# Nanobody replacements against a Bacillota penicillin-binding protein

The starting design is a 122-residue nanobody that uses all three CDR loops to sit against a penicillin-binding protein from Bacillota, possibly a single domain of it. All structures and binding outcomes here are computational predictions, not measurements.

Target sequence: MRFYDSEIKVLEVLWEHGELTAGQIAEILGKEDGWKRTTAYTVVQKCVDKGYIERKKPKFTCKALITKEEAQMSSVSEQIEKSYPSKIAFFKAYLNKDNLTNDEIKGLFQVIDDLKK

Starting nanobody: QVQLQESGGGSVQPGGSLTLSCAASGYTSGIYRMGWFRQAPGKENEGVAAITWEFGRTTYADSVKGRFTISRDNAKDTVYLRMNSLKPEDTAIYYCASVVEGDEPGSLSYYWGQGTQVTVSS

Predicted structure:
């Protein structure tokens, strides 16, 4: 799942501060990143629509539904899936990179050898 | 062209059960979220249940919590709404809805089906 930078900024505010109204999110992003209030409201609404954020009644506070770790791993997994037809294709490309040192190559072979046992 | 095909509607007695399904096709980008809303005669639309595609997070209207269960089968691009302990007030047209990536990066597109009737009566 690809996350846009603006969506990550909203999520980071919620991960740091806990549950907030959209107005409170807008105040923080206005002070820290210069966002207009309308930008903050639009991005919050997109996050709610995508299910990244739950807006709870009665006070309409926003809660992040995904953790920082989940968002990071989802982004990595999507890039792998977009660029490669399989896990094996990814590992073949990764292991054939020109920039591995001999020690790194030895270490990777040891990891593979250990999996064979 | 995204298409949503609903099935599983019908008539049941109070206390009965139904399972609705909705298959999505024709999308070129990933699905973010799918769900159900309903409209009873003379009433506004009510969100019933939704599920996020990647993370499986579910939400429910208070009126259906504990009775309805939403689930998904990502391999079939299908969502299910299992409705147990049905009451006359659940009588409505149920619409499947989806949120997908729009034509422009960062935009969203919203799709819904034609609706399926659920009737709960003696």
């Amino acid at each position: 799942m690809r996350f846009y930078d603006s969506e990550i900024k909203v999520l980071e505010v919620l991960w740091e501060h806990g549950e907030l109204t959209a107005g409170q999110i807008a105040e923080i992003l206005g002070k820290e990143d210069g966002w207009k209030r309308t930008t903050a409201y639009t991005v919050v609404q997109k996050c709610v629509d995508k299910g990244y954020i739950e807006r709870k009644k009665p006070k309409f506070t926003c809660k992040a539904l995904i953790t920082k770790e989940e968002a990071q791993m989802s982004s990595v997994s999507e890039q792998i899936e977009k660029s490669y037809p399989s896990k094996i294709a990814f590992f073949k490309a990764y292991l054939n990179k020109d920039n591995l040192t001999n020690d790194e190559i030895k270490g990777l072979f040891q990891v593979i050898d250990d999996l064979k046992k | 062209q995204v298409q949503l095909q609903e099935s599983g509607g019908g008539s049941v007695q109070p206390g009965g059960s139904l399972t609705l399904s909705c298959a999505a096709s024709g999308y070129t980008s990933g699905i973010y979220r799918m769900g159900w809303f309903r409209q009873a005669p003379g009433k506004e639309n009510e969100g019933v249940a939704a599920i996020t595609w990647e993370f499986g997070r579910t939400t429910y209207a208070d009126s259906v919590k504990g009775r309805f269960t939403i689930s998904r089968d990502n391999a079939k691009d299908t969502v299910y709404l299992r409705m147990n302990s049905l009451k006359p007030e659940d009588t409505a047209i149920y619409y499947c809805a989806s949120v997908v990536e729009g034509d422009e990066p960062g935009s969203l597109s919203y799709y819904w089906g034609q609706g399926t009737q659920v009737t709960v009566s003696s």

Numbering is sequential along each chain and follows no antibody scheme. CDR1 and CDR3 gather around the target's helical stretch from Lys46 to Lys50 and its N-terminal Met1 and Tyr4. CDR2 reaches across to the target's Leu65 and Ile66, in a loop, and Glu70 and Ser74, in a helix. Each mutant is made from and compared with the baseline, the best design so far, which is initially the starting nanobody.

1. Y32F/E101K/Y110G changes three hydrogen-bonding residues: Tyr32 in CDR1 bonds to target Lys50 and packs against it and Met1, while in CDR3 Glu101 bonds to target Tyr4 and Tyr110 to target Asp49. Predicted affinity decreases sharply, and no reliable pose emerges. Losing both hydroxyls and bringing a positive charge near target Lys50 could each contribute.

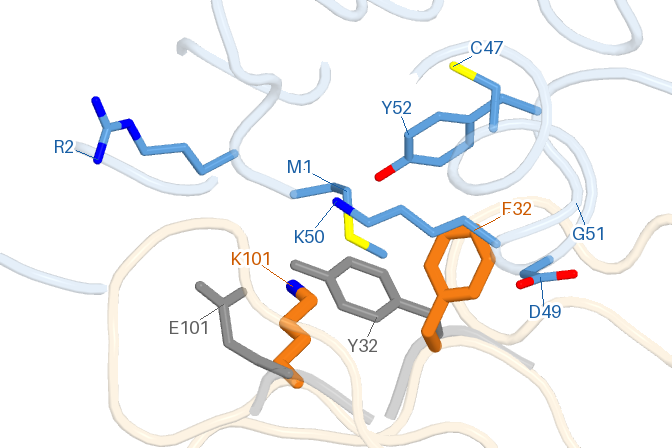
Y32F and E101K are overlaid on the baseline pose near target Met1, Lys50 and Tyr52, with old side chains gray, new ones orange and target residues blue. Each close-up shows one of several predicted models, with close polar atoms joined by dashes; a bond that most other predictions lack is treated as absent in the text.

2. E101D shortens the acidic side chain that hydrogen-bonds to target Tyr4. Predicted affinity is essentially unchanged, and the baseline stays. Asp101 makes no lasting contact, while binder Thr59 picks up target Glu54. The bond to Tyr4 appears dispensable here.

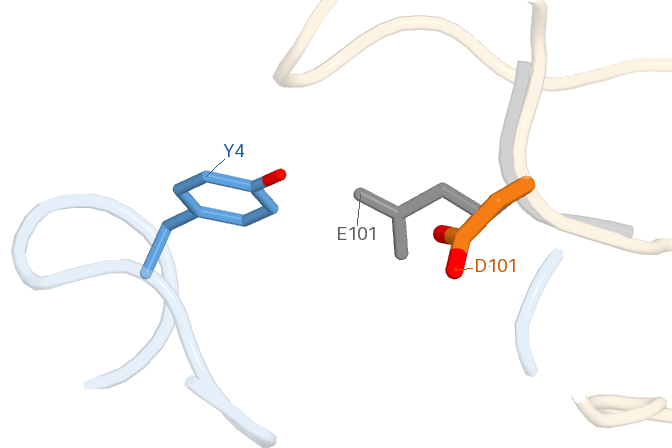
E101D is shown beside target Tyr4.

3. Y32M/L108M/Y110F alters Tyr32 on target Met1 and Lys50, Leu108 on target Lys46 and Lys50, and Tyr110 on target Asp49. Predicted binding is much weaker, with no dependable placement. None of the new side chains can reproduce the tyrosines' hydrogen bonds, although the loss cannot be assigned to one position.

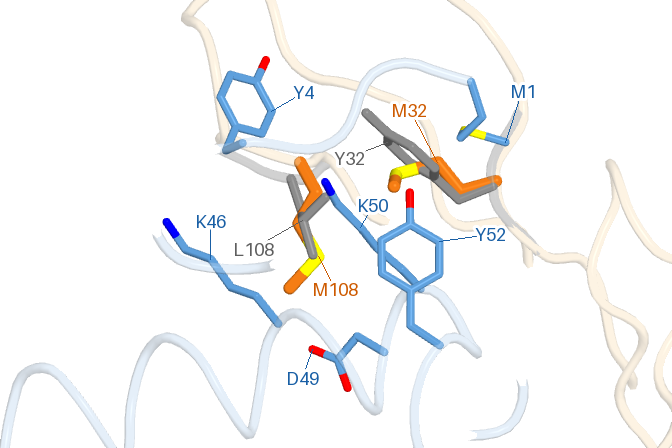
L108M and Y32M are overlaid on the baseline pose near target Met1, Lys46 and Lys50.

4. Y32A/S107V/L108M replaces Tyr32 and Leu108, which both lie against target Lys50, and Ser107, which has no stable contact. The mutant is expected to reduce affinity greatly, and its pose is uncertain. Stripping away a ring and changing the leucine may leave that lysine poorly covered.

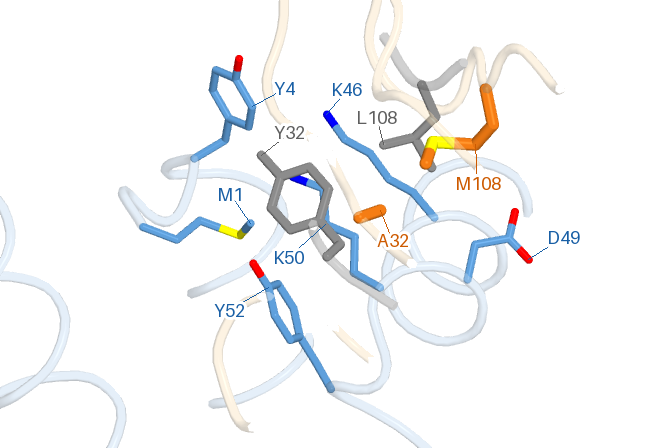
Y32A and L108M are shown with target Met1, Lys46 and Lys50.

5. R33Y replaces the CDR1 arginine that hydrogen-bonds to the backbone of target Val48 and rests on target Lys50. This alone causes a large decrease in predicted affinity and leaves no trustworthy pose. A bulky, rigid ring probably cannot present a donor to the backbone at this helix end.

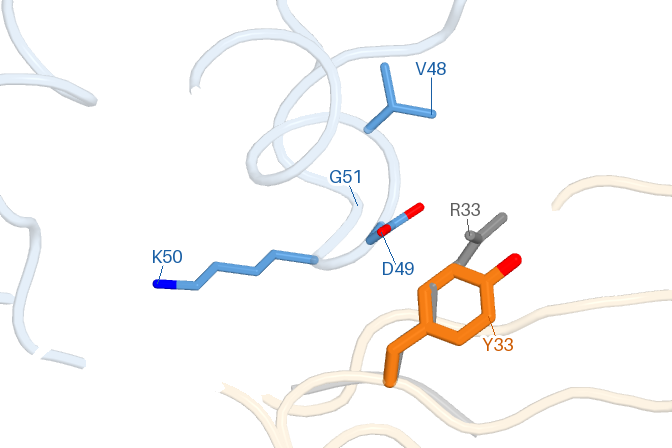
R33Y is overlaid on the baseline pose beside target Val48 to Gly51.

6. F55V/R57Y/E101Y changes two CDR2 residues and the Glu101 that bonds to target Tyr4. Phe55 packs against target Phe3, Ile66, Glu70 and Ser74; Arg57 bonds to the target Leu65 backbone and forms a salt bridge with Glu70. Predicted binding is far weaker, and the complex is not modelled convincingly. Reduced packing, the missing salt bridge and added bulk at 101 are all candidate causes.

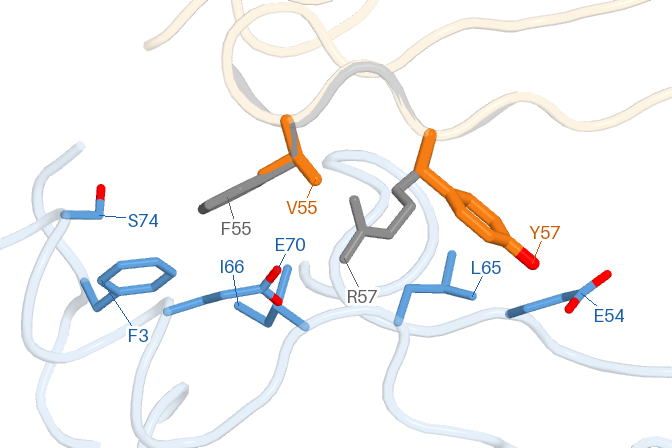
F55V and R57Y are overlaid on the baseline pose near target Phe3, Leu65, Ile66 and Glu70.

7. E101Y is tested alone, replacing target Tyr4's hydrogen-bond partner. Predicted affinity decreases steeply, with no reliable pose. Since aspartate is tolerated without that bond, the likelier problem is the ring's bulk or the loss of negative charge near target Lys50.

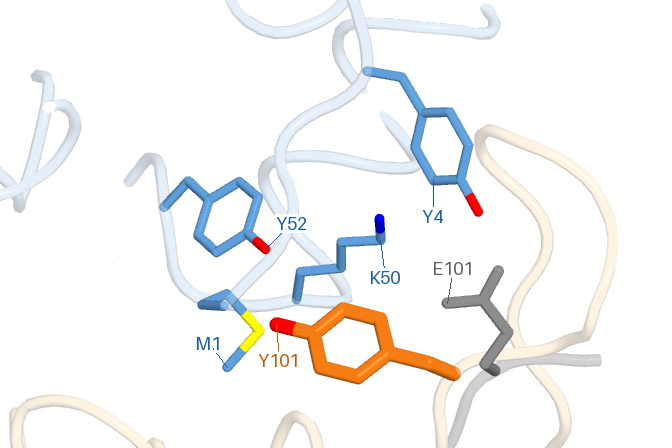
E101Y is overlaid on the baseline pose among target Met1, Tyr4, Lys50 and Tyr52.

8. F55S puts a small polar residue in place of the ring lying against target Phe3, Ile66, Glu70 and Ser74. It is expected to reduce affinity severely, and no clear binding mode remains. Serine presumably cannot cover this partly hydrophobic patch.

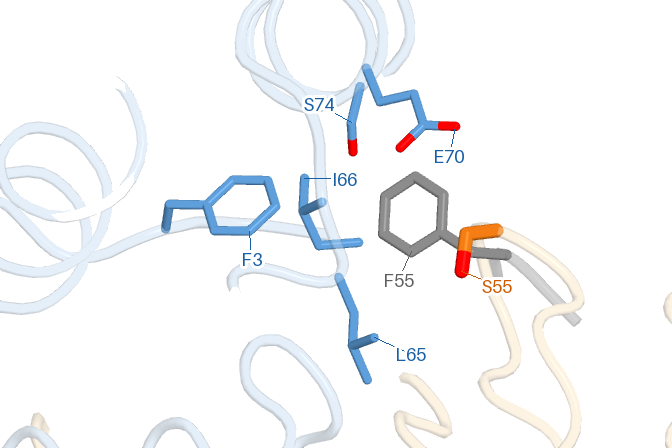
F55S is shown with target Phe3, Ile66, Glu70 and Ser74.

9. R57H replaces the arginine that bonds to the target Leu65 backbone and pairs with target Glu70. Predicted affinity increases, and this mutant becomes the baseline. His57 keeps the backbone bond, hydrogen-bonds to Glu70 and packs against target Leu65 and Ile66; binder Thr59 also meets target Glu54. The compact ring seems to add enough packing to outweigh the lost salt bridge.

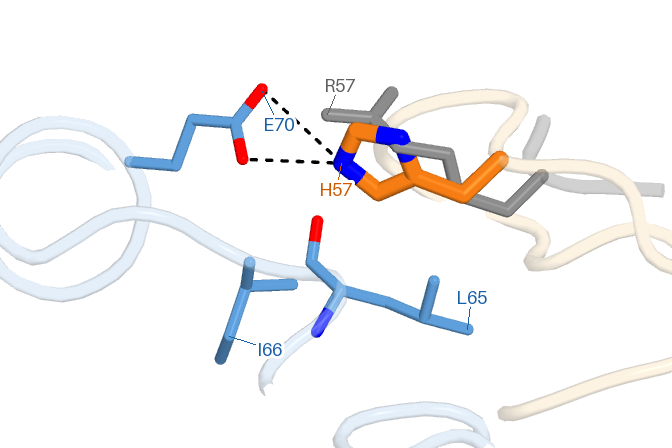
R57H is shown with target Leu65, Ile66 and Glu70.

10. T52I/G106S/Y110D changes Thr52, against target Gly51; Gly106, whose backbone bonds to target Tyr4 and Lys46; and Tyr110, on target Asp49. Predicted binding is weaker. Ile52 adds contact with target Leu65, and Ser106 keeps the backbone bonds while adding contacts to both partners. However, Asp110 loses Asp49, and binder His57, Thr59 and Val99 lose packing on target Leu65, Glu54 and Asp49, respectively. Repulsion between the aspartates is a plausible cause, though it is not isolated.

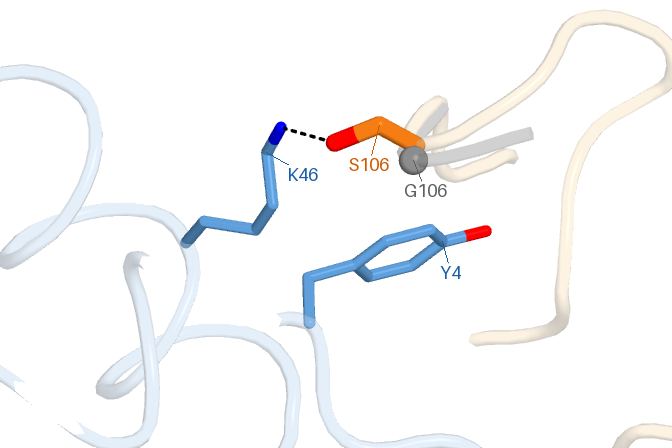
G106S is shown with target Tyr4 and Lys46.

11. I31L changes a CDR1 residue that only grazes target Met1. Predicted affinity stays about level, so the replacement is not kept. Leu31 has no persistent contact, and binder Tyr32 and His57 lose packing on target Tyr52 and Leu65, respectively. Position 31 looks peripheral.

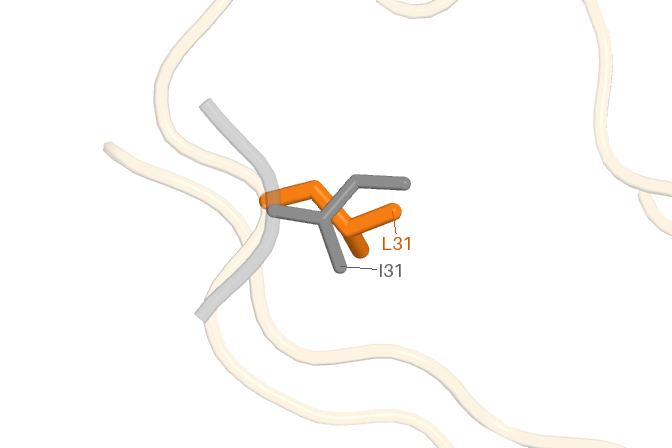
I31L is shown with no target residue close enough to draw.

12. I31V/R33Y/H57F changes Ile31, at the edge of target Met1, along with Arg33 and His57, which bond to the backbone of target Val48 and Leu65, respectively. A large reduction in affinity is expected, and the placement is unreliable. R33Y may suffice to explain it, given mutant 5, and phenylalanine also lacks histidine's hydrogen-bonding nitrogens.

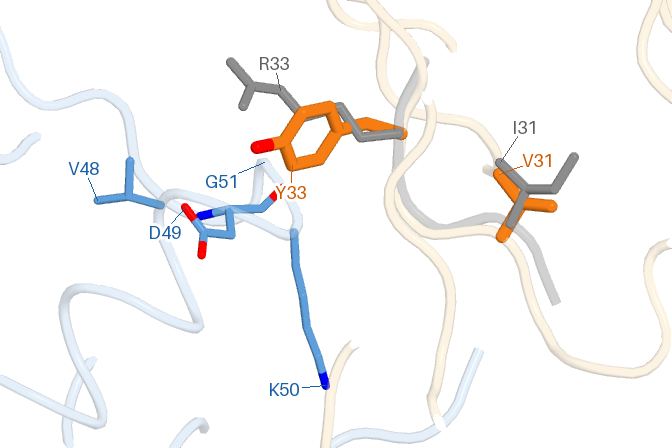
R33Y and I31V are overlaid on the baseline pose near target Val48 to Gly51.

13. F55K replaces the ring now resting on target Ile66, Glu70 and Ser74. Predicted binding is much weaker, with no credible pose. Lysine could in principle pair with Glu70, but this result and F55S suggest that the patch needs a broad nonpolar surface.

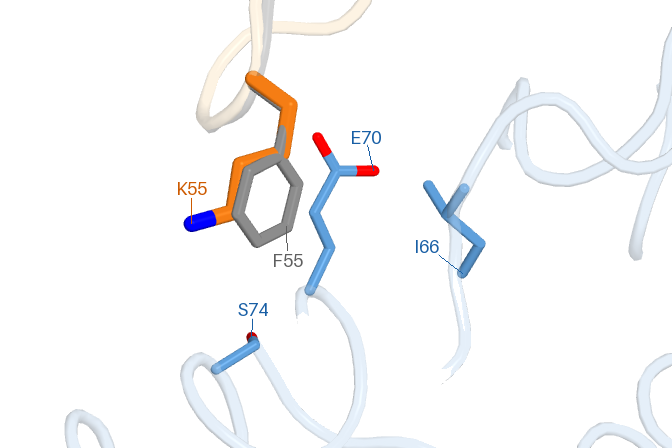
F55K is overlaid on the baseline pose beside target Ile66, Glu70 and Ser74.

14. Y32H/T52S/E54Y spans CDR1 and CDR2. Tyr32 contacts target Met1, Lys50 and Tyr52, Thr52 touches target Gly51, and binder Glu54 lies against target Met1 and Ser74, bonding to the latter. The combination is expected to enhance affinity and becomes the baseline. His32 retains only packing on Lys50, Ser52 brushes Lys50 and Gly51, Tyr54 lies against Met1 and Ser74, and binder Phe55 gains Met1. Aromatic cover for the methionine may compensate for the lost hydrogen bonds, but no single replacement can be credited.

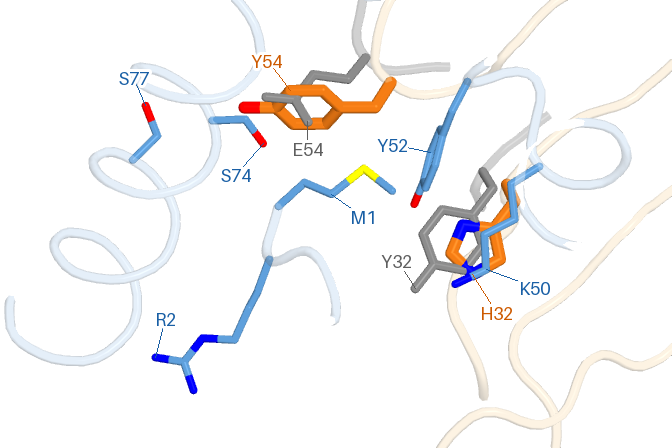
Y32H and E54Y are shown with target Met1, Lys50, Tyr52 and Ser74.

15. H32Y/H57R/E101D restores two starting residues and shortens Glu101. In the baseline, His32 rests on target Lys50, His57 engages target Leu65, Ile66 and Glu70, and Glu101 bonds to target Tyr4. Predicted affinity decreases. Tyr32 regains Met1, Arg57 recovers its salt bridge but loses Ile66, and Asp101 loses Tyr4. This fits the preference for histidine in mutant 9, although the other replacements may contribute.

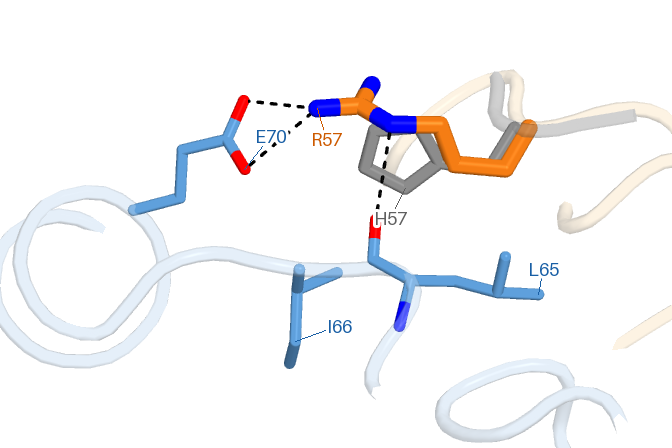
H57R is shown with target Leu65, Ile66 and Glu70.

16. T59R lengthens a CDR2 residue that packs against Glu54 in a target strand. Predicted binding is weaker. Arg59 keeps that packing and adds a salt bridge to the same glutamate, so the contacts do not explain the decrease.

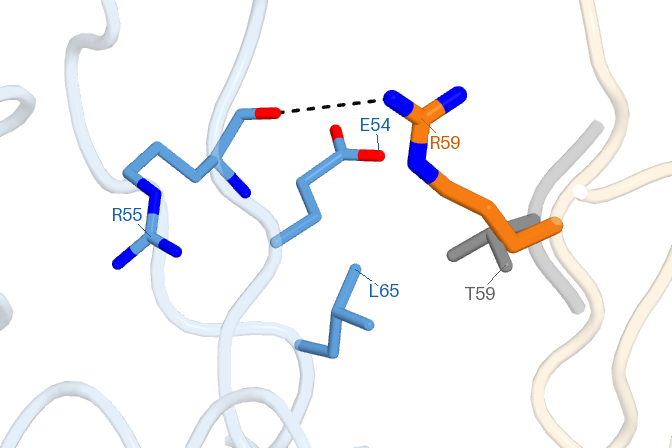
T59R is shown with target Glu54, Arg55 and Leu65.

17. H32E/Y54F/L108I alters His32 on target Lys50, Tyr54 on target Met1 and Ser74, and Leu108 on target Lys46 and Lys50. Predicted affinity decreases greatly, and the pose is unresolved. Losing the ring at 32 or moving the branch at 108 may disturb packing around Lys50, but neither effect is separable from removal of the Tyr54 hydroxyl.

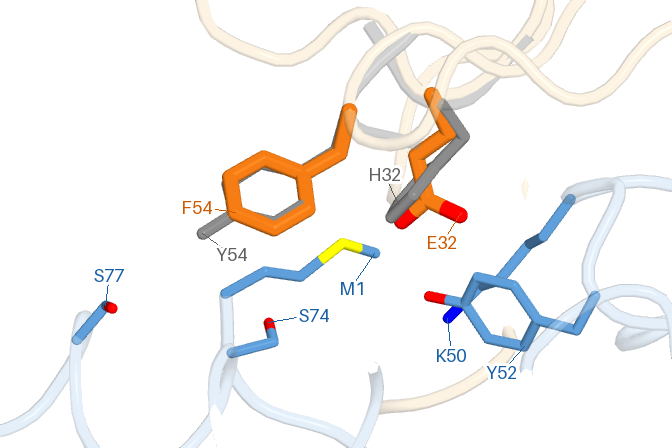
H32E and Y54F are overlaid on the baseline pose near target Met1, Lys50 and Ser74.

18. G30S/R33N/G106Q changes Gly30, which has no stable contact; Arg33, on target Lys50 and the Val48 backbone; and Gly106, backbone-bonded to target Tyr4 and Lys46. Predicted binding is stronger, making this the baseline. Ser30 stays clear of the target, while Asn33 bonds to the target Asp49 backbone and still touches Lys50. Gln106 keeps both backbone bonds and packs against Tyr4, and binder Thr59 gains target Leu65. A compact donor at 33 and extra packing at 106 may both help, though neither is tested alone.

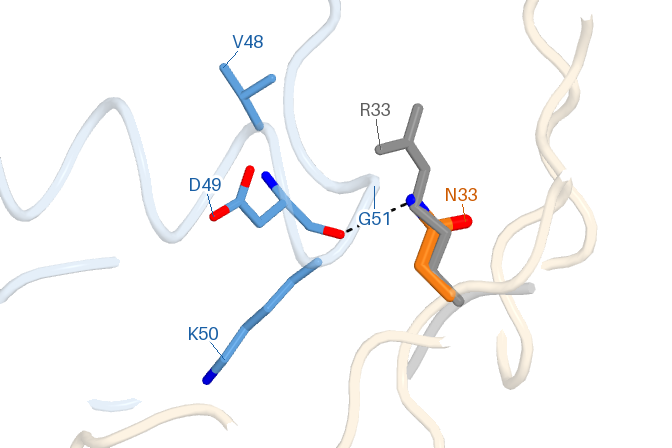
R33N is shown with target Val48, Asp49, Lys50 and Gly51.

The best design overall is mutant 18, which carries G30S/Y32H/R33N/T52S/E54Y/R57H/G106Q. Its predicted binding is far stronger than that of the starting nanobody, with moderate confidence in the modelled interface.

Final nanobody: QVQLQESGGGSVQPGGSLTLSCAASGYTSSIHNMGWFRQAPGKENEGVAAISWYFGHTTYADSVKGRFTISRDNAKDTVYLRMNSLKPEDTAIYYCASVVEGDEPQSLSYYWGQGTQVTVSS

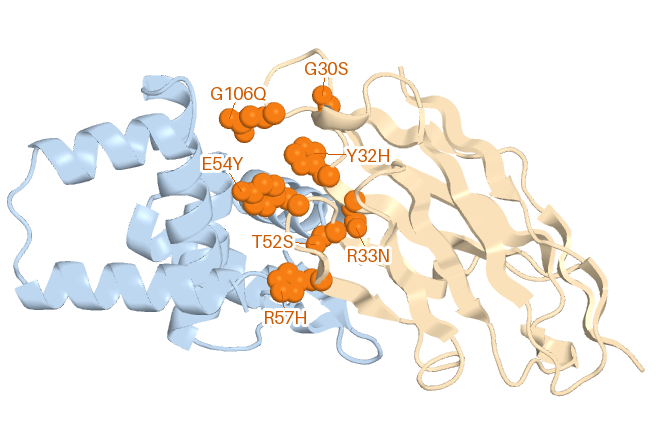
The final complex is shown with the target pale blue, the binder pale orange and side chains that differ from the start as orange spheres.

In CDR2, the predictions favor phenylalanine at 55, covering target Met1, Phe3, Ile66, Glu70 and Ser74. Beside it they favor histidine at 57, which combines packing with hydrogen bonds to the target's Leu65 backbone and Glu70. Tyr54 against target Met1 and Thr59 against target Glu54 and Leu65 complete this side.

Around the target's Lys46 to Lys50 stretch, they favor a non-aromatic backbone-bonding donor at 33, asparagine or arginine, and an acid at 101; in the final design Glu101 bonds to target Tyr4 and forms a salt bridge with Lys50. Position 106 supplies backbone bonds to target Tyr4 and Lys46 and has room for glutamine. A polar ring at 32 and Leu108 cover target Lys50, while Val99 and Tyr110 cover target Asp49, although the preferences at 32, 108 and 110 rest only on combined replacements.

The predictions argue against serine or lysine at 55, tyrosine at 33 or 101, arginine at 59 and, less certainly, an acid at 110. On this surface they favor close packing with backbone hydrogen bonds, and arginine salt bridges at 57 or 59 bring no predicted advantage.